# Substitutions at an antibody interface with an ester cyclase

The target is a bacterial ester cyclase. Its site consists mainly of strands and adjoining loops, where charged side chains lie beside small hydrophobic patches.

Target sequence: MMSSSRNAEIVRDYHERVWVLDDLTAIDEHWSPSASVAVTGFDSSTLDAIRADAERYRGAFIDVDAQILDIIAEGDKVALHWRTSGRHVGPYGSVGATGRVITMEGMDIFRLADGLIVDCQSLWDGLSVYEQLGVLQYPE

Starting antibody Fv: VH: QVQLQQWGAGLLKPSETLSLTCAVYGGSISDDFWSWIRQPPGKGLEWIGEILAGGLIVYNPSLKSRVTMSVDTSKNQFSLKVSSVTAADTAVYFCARSGKKPLAMDVWGKGTTVTVSS VL: QSVLTQPPSASGTPGQRVSISCSGSSSNGEIVFVWWYQQLPGTAPKLLIFNFNKRPSGVPDRFSGSKSGTSASLAISGLRSEDEADYYCAALFSGSTPTVFGTGTKVTVL

The predicted pose of the binder on its target:
């Protein structure tokens, strides 16, 4: 049984390698092969989907500054408060390059077993991203 | 390794069009982003605009109606035009590489002094 | 129109620490990217800091940067005579496209 502080170190290493260092091999190293990821309001995703999402984000935004704002571990869970920023220079879904800078902020709750990430629940403000890209109109 | 050489007419009369060119050496113009910046005598830096990916060009809103930037990939050059110049457009004009990783103006031309007569 | 305000001047003796503020307003929105440029007299600006606190290769570690909300700061520790120059911050604000330069600070080494 790994301590909660060791679990926090694992999540921190994963986050830095994938989002700061652009080292996607960390996904295979830190995640259980059968792990799942869920974004609030959507079904869970596989590791292939996690990898594809990281690649899609890196294709759409440059100079991605990814920060850990806070990290809290208790039991087998790690909560990560993160912020990332980039300049929009490639397609992001149906939104073509705008040249705008964005920042997004979110929270992930990871669950670990035997030193591997076995699932993650992610919550972030996608509406804010589209608002910053200038493609969102609020209803009145 | 990237180096920039810039040129253009340095003395203009009011209402003329300023035209400057910047040549890129030691790299491909397609690999990075490219900026123009100016500095009036004794004053600070003012960003004019930037050539981004896929033909996207962004301009300083205060200059946008008078400024055009363009790329000639066959010559590995990019250009700036400022129409209807006045004495307020007198400045040293710099071209710069805005690198992709990191996003920064990390290589600068030596500057072109432009004077608009009164 | 976005504005980044710097003190017009700062000074110190060799070996001292000098800090230069770069102040935005809440109307600009959040600073997302921050740069610092050093401009020696009669020369083009040189990149000194990017991503608010990172140094390009060849810039000494006595130059450091920080960011907080709508503002940024450059610190020069161990001040040397060759640090006498004009210093400009530059920023990109959230949801925005234009790079905004600060008003500039002349650093004098006494």
């Amino acid at each position: 049984m790994m301590s909660s502080s060791r679990n926090a170190e694992i999540v921190r290493d994963y986050h830095e390698r994938v989002w700061v260092l652009d080292d996607l091999t960390a996904i295979d190293e830190h995640w259980s092969p059968s792990a799942s990821v869920a974004v609030t309001g959507f079904d869970s995703s596989t590791l292939d989907a996690i990898r594809a999402d990281a690649e899609r984000y890196r294709g759409a935004f440059i100079d991605v500054d990814a920060q850990i704002l806070d990290i809290i571990a208790e039991g087998d869970k790690v909560a990560l408060h993160w912020r990332t920023s980039g300049r929009h220079v490639g397609p992001y879904g149906s939104v073509g390059a705008t040249g705008r800078v964005i920042t997004m902020e979110g929270m992930d709750i990871f669950r670990l077993a035997d030193g591997l990430i076995v699932d993650c629940q992610s919550l972030w403000d996608g509406l804010s991203v589209y608002e910053q890209l200038g493609v969102l109109q609020y209803p009145e | 390794q990237v180096q920039l050489q810039q040129w253009g007419a340095g003395l203009l009369k009011p209402s003329e069009t300023l035209s400057l060119t910047c040549a890129v050496y030691g790299g491909s113009i397609s690999d990075d982003f490219w900026s123009w910046i100016r500095q009036p005598p004794g004053k600070g830096l003012e960003w004019i605009g930037e050539i981004l990916a896929g033909g996207l060009i962004v301009y300083n809103p205060s200059l946008k109606s008078r400024v055009t930037m363009s790329v000639d990939t066959s010559k590995n050059q990019f250009s700036l035009k400022v129409s209807s110049v006045t004495a307020a457009d007198t400045a040293v004009y710099f071209c710069a590489r805005s690198g992709k990783k990191p996003l920064a103006m990390d290589v600068w031309g030596k500057g072109t002094t432009v004077t608009v007569s009164s | 129109q976005s504005v980044l305000t710097q003190p017009p001047s700062a000074s110190g003796t060799p070996g001292q620490r000098v800090s230069i503020s770069c102040s935005g307003s809440s109307s600009n929105g959040e600073i997302v990217f921050v740069w610092w440029y050093q401009q020696l007299p009669g020369t083009a600006p040189k990149l000194l800091i990017f991503n608010f606190n990172k140094r390009p290769s060849g810039v000494p570690d006595r130059f450091s940067g920080s960011k907080s909300g709508t503002s940024a700061s450059l610190a020069i520790s161990g001040l040397r005579s060759e640090d006498e120059a004009d210093y400009y911050c530059a920023a990109l604000f959230s949801g925005s496209t234009p790079t905004v330069f600060g008003t500039g600070t002349k650093v004098t080494v006494l």

All structures and outcomes described here are computed rather than measured. Residues are numbered sequentially along each chain.

In the starting model, light G95 and S96 form backbone hydrogen bonds with target V101, while light V32, F33 and L92 pack around it. Heavy F33 rests on target I62 and V89, and heavy E50 forms a salt bridge with target R87. Each trial is compared with the baseline, the best design up to that point.

## 1. Heavy F33R

The heavy F33R variant is predicted to perform better than the baseline. This CDR-H1 position trades packing on target I62 and V89 for a salt bridge with target D63. Elsewhere, heavy E50 loses its salt bridge, heavy L56 exchanges target A97 for V89, and light F33 exchanges target D63 for D65. Pairing a positive charge with the acidic loop residue plausibly outweighs the losses. The substitution is carried forward.

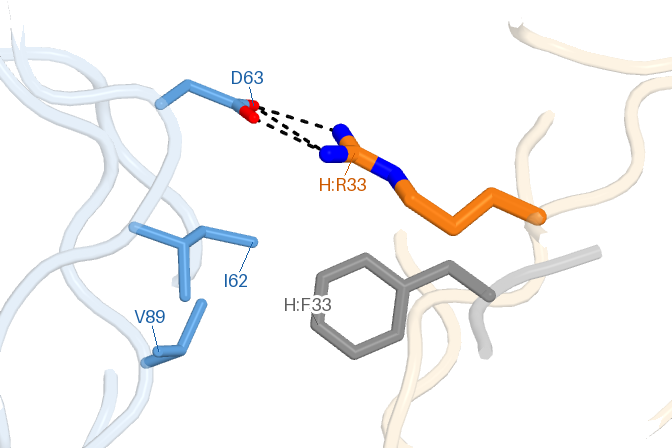
Heavy F33R, with the old side chain in gray, the new one in orange, and target I62, D63 and V89 in blue. Dashes in these pictures mark polar contacts in a single prediction; the text follows the consensus of the predictions, so the two can differ.

## 2. Light F52K

The computed effect of light F52K is neutral for binding. In CDR-L2, phenylalanine has no consistent target contact, and lysine only grazes target Q67. The position appears too peripheral for the added charge to matter, and the baseline stands.

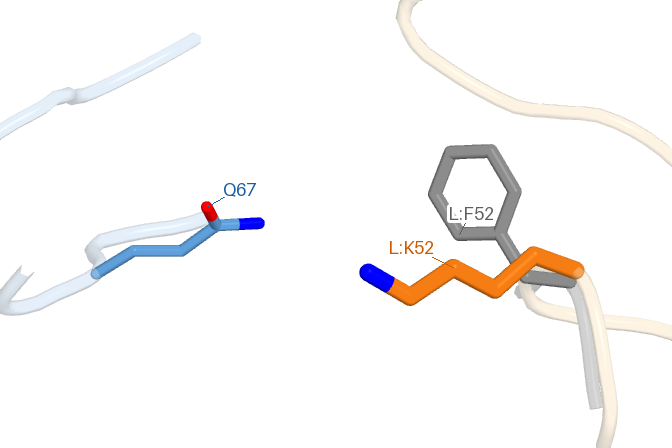
Light F52K with target Q67.

## 3. Light T97P

Light T97P probably impairs binding, according to the prediction. Both residues make a backbone hydrogen bond from CDR-L3 to target R87, so the contacts do not explain the decline. Proline removes a hydroxyl and restricts the backbone, either of which could matter. Threonine stays.

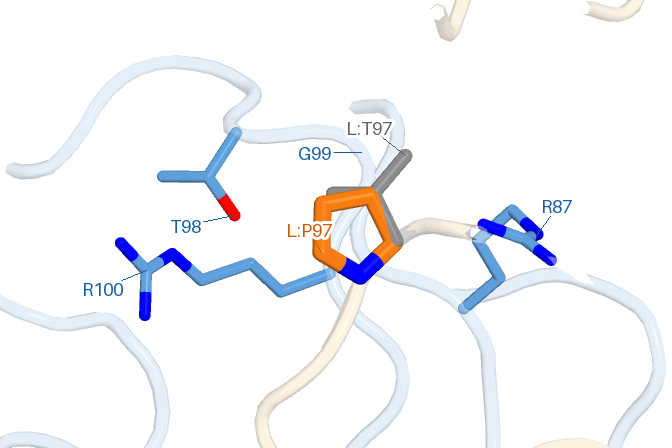
Light T97P with target R87, T98, G99 and R100.

## 4. Heavy L52R

Heavy L52R seems to diminish predicted affinity sharply. Leucine in CDR-H2 lies against target I62, whereas the arginine variant cannot be placed reliably on the target. A long, charged side chain may be a poor partner for this hydrophobic spot, particularly with target R87 in the vicinity. Leucine is retained.

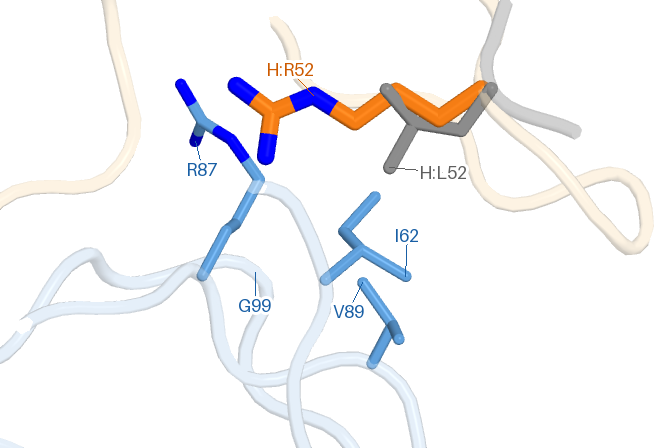
Heavy L52R laid onto the earlier design's pose, with target I62, R87, V89 and G99.

## 5. Heavy L103F

In the model, heavy L103F performs on par with the baseline. This CDR-H3 residue packs against target D63 before and after. The larger aromatic ring finds no new partner and apparently offers the aspartate nothing beyond what leucine provides. It is not adopted.

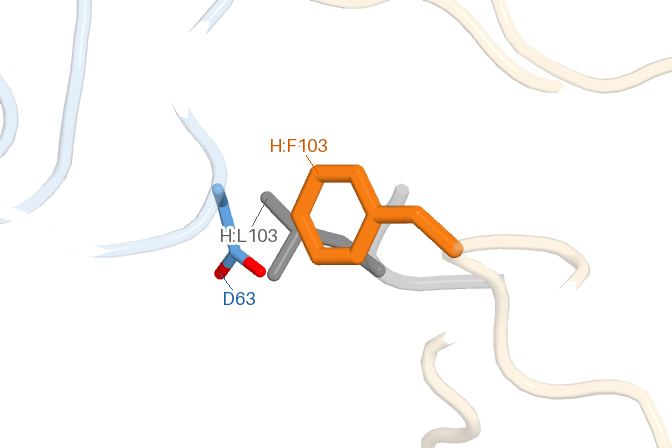
Heavy L103F with target D63, the old binder laid onto the new pose.

## 6. Light G95Q

The predicted effect of light G95Q is strongly unfavorable for binding. The glycine backbone in CDR-L3 hydrogen-bonds to target R100 and to the backbone of V101; with glutamine, no dependable binding geometry emerges. This close approach may require glycine's small size or its unusual backbone freedom. Glycine stays.

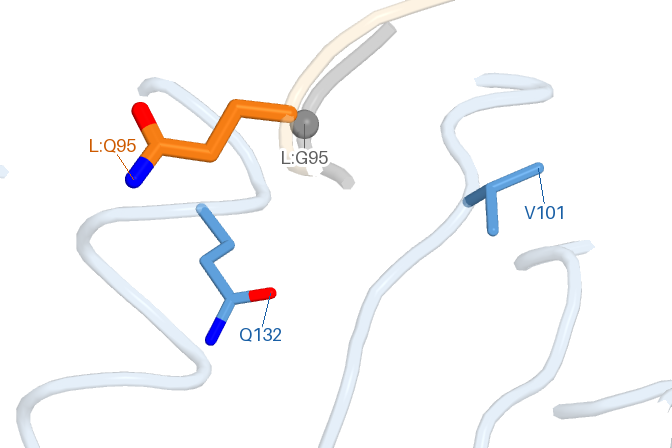
Light G95Q with target V101 and Q132.

## 7. Light F93Y

Light F93Y probably makes no difference to modelled binding. Either ring in CDR-L3 only brushes target V101, and the added hydroxyl gains no hydrogen bond to the target. The baseline is unchanged.

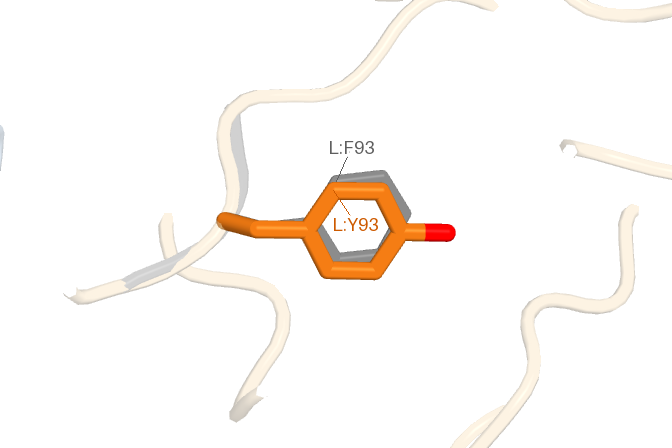
Light F93Y, with no target residue close enough to be drawn.

## 8. Light G95L

Light G95L appears to reduce computed affinity greatly. Where glycine bonds through its backbone to target R100 and V101, leucine leaves the placement of the antibody uncertain. A polar and a hydrophobic replacement now fare similarly, suggesting a constraint of space or loop shape rather than polarity. Glycine is again retained.

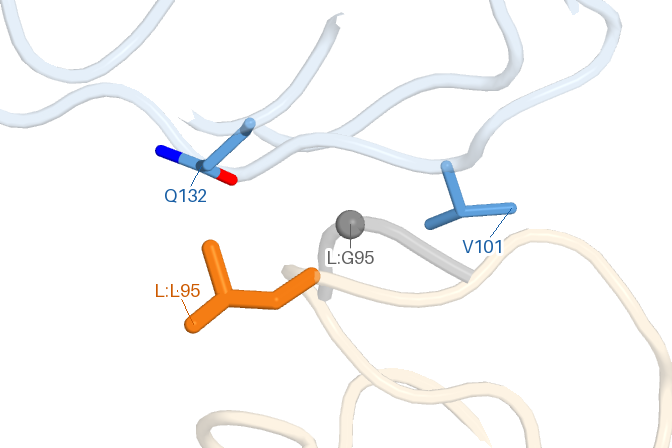
Light G95L laid onto the earlier design's pose, with target V101 and Q132.

## 9. Light T97E

The light T97E variant is predicted to perform far worse than the baseline. Glutamate keeps the backbone hydrogen bond to target R87 and adds packing on R100, but forms a salt bridge with neither arginine. Light F33 also loses contact with target D65. The longer side chain may bring a poorly compensated charge into a place suited to threonine, although the contacts do not fully explain so large a decline. The baseline stands.

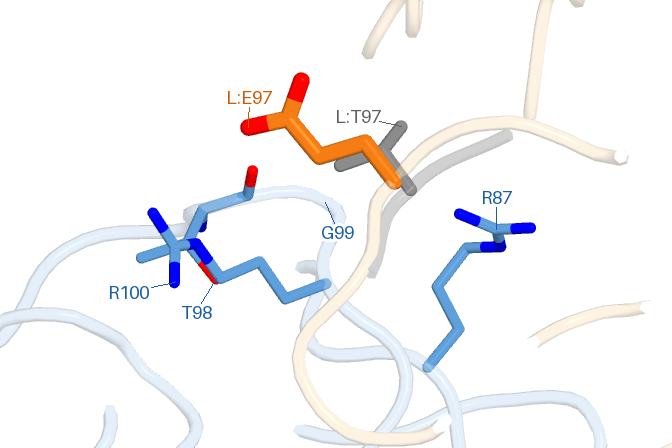
Light T97E with target R87, T98, G99 and R100.

## 10. Light S96N

The expected effect of light S96N is neutral for binding. Serine and asparagine make the same backbone-to-backbone hydrogen bond from CDR-L3 to target V101. Because that bond does not involve the side chain, another small polar residue can plausibly serve. Serine stays.

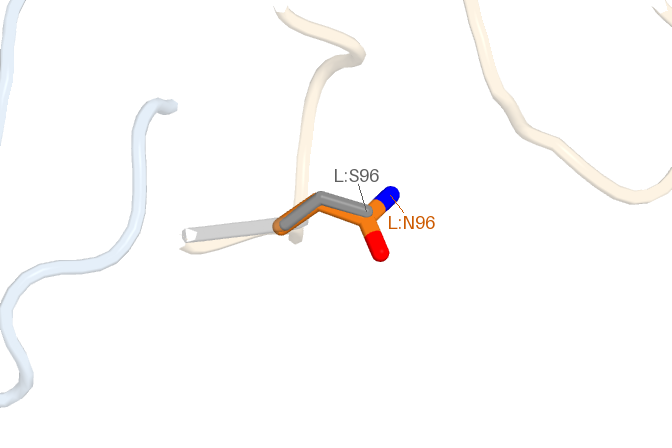
Light S96N, with no target residue near enough to be drawn.

## 11. Light T97Y

Light T97Y probably weakens predicted binding. Tyrosine preserves the backbone bond to target R87 and adds packing on G99 and R100. Heavy E50 regains its salt bridge with target R87, heavy L56 regains target A97, and light F33 exchanges target D65 for V101. These added contacts leave the decline unexplained. Since proline, glutamate and tyrosine all fall short, the position may favor threonine's compact, hydroxyl-bearing side chain, which is retained.

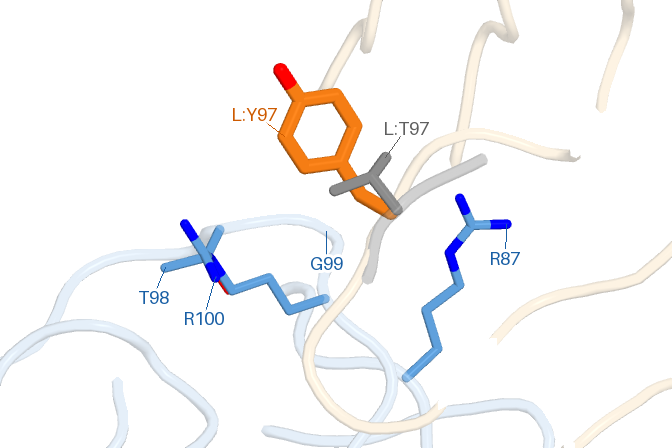
Light T97Y with target R87, T98, G99 and R100.

## 12. Light V32K

Light V32K seems to lower modelled affinity severely. Valine in CDR-L1 sits against target V101, while the lysine variant has no trustworthy docked arrangement. A likely reason is that a long, charged side chain fits poorly into a close hydrophobic contact. Valine stays.

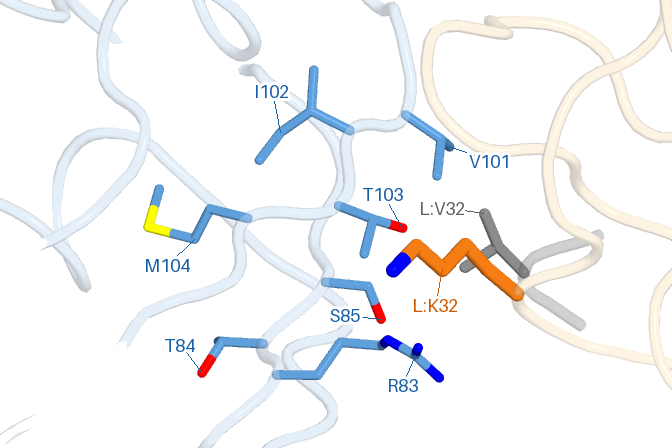
Light V32K laid onto the earlier design's pose, with target residues including R83, S85, V101 and T103.

## 13. Heavy V58L

The heavy V58L variant is computed to perform better than the baseline. Valine in CDR-H2 scarcely reaches target R87 and G99, whereas leucine packs against both. Its extra length probably closes a gap without adding charge beside the arginine. The substitution joins heavy F33R in the baseline.

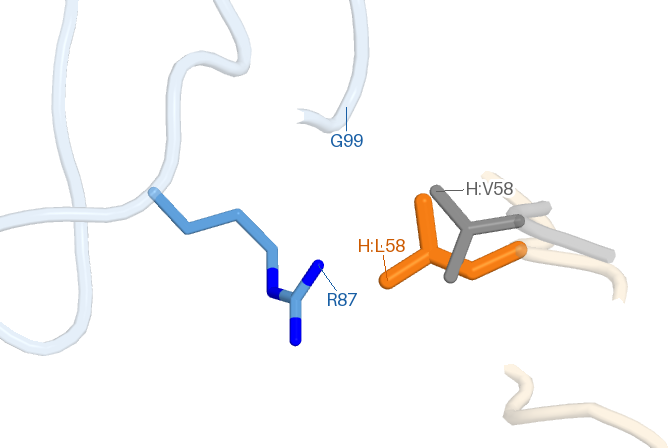
Heavy V58L with target R87 and G99.

## 14. Light L92V

The predicted effect of light L92V is favorable for binding. Both side chains pack from CDR-L3 against target V101. With valine, light F33 gains contact with target V101 and leaves D65, and heavy R33 no longer lies close to the like charge of target R87. The smaller residue may let its neighbors settle, improving packing and easing repulsion. The substitution is carried forward.

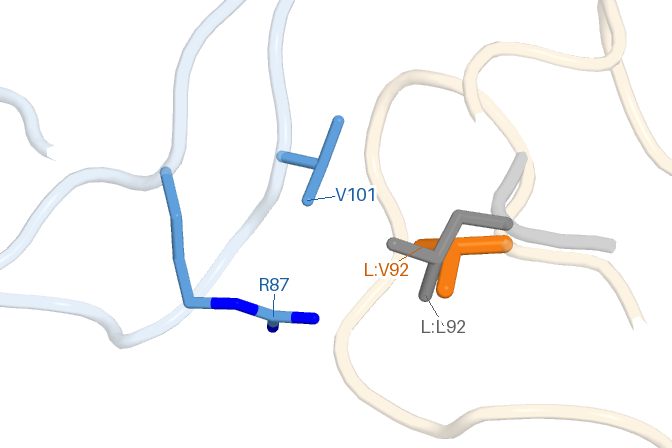
Light L92V with target R87 and V101.

## The resulting design and what the target favors

The best design combines heavy F33R/V58L with light L92V. It is predicted to be far better than the starting antibody, with moderate confidence in the modelled interface.

Final sequence: VH: QVQLQQWGAGLLKPSETLSLTCAVYGGSISDDRWSWIRQPPGKGLEWIGEILAGGLILYNPSLKSRVTMSVDTSKNQFSLKVSSVTAADTAVYFCARSGKKPLAMDVWGKGTTVTVSS VL: QSVLTQPPSASGTPGQRVSISCSGSSSNGEIVFVWWYQQLPGTAPKLLIFNFNKRPSGVPDRFSGSKSGTSASLAISGLRSEDEADYYCAAVFSGSTPTVFGTGTKVTVL

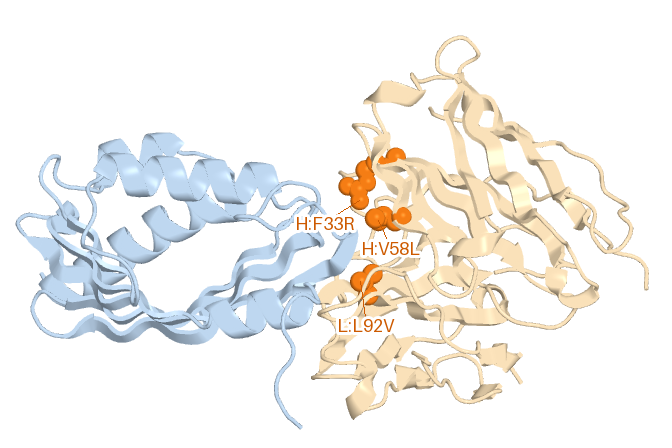
The whole final complex, with the target in pale blue, the binder in pale orange and side chains that differ from the start as orange spheres.

The predictions favor a CDR-L3 that bonds to the backbone of target V101 through light positions 95 and 96. Glycine is preferred at 95, while 96 accepts serine or asparagine. Threonine is preferred at light 97, where in the final model its backbone bonds to target R87 and its hydroxyl to the backbone of target G99. Hydrophobic side chains surround target V101: compact valines at light 32 and 92, and phenylalanine at light 33.

On the heavy chain, the predictions favor arginine at 33 to pair with target D63, leucine at 58 to reach target R87 and G99, and retention of leucine at 52. They disfavor long positive side chains at heavy 52 and light 32, added bulk at light 95, and proline, glutamate or tyrosine at light 97, even where the replacement adds contacts.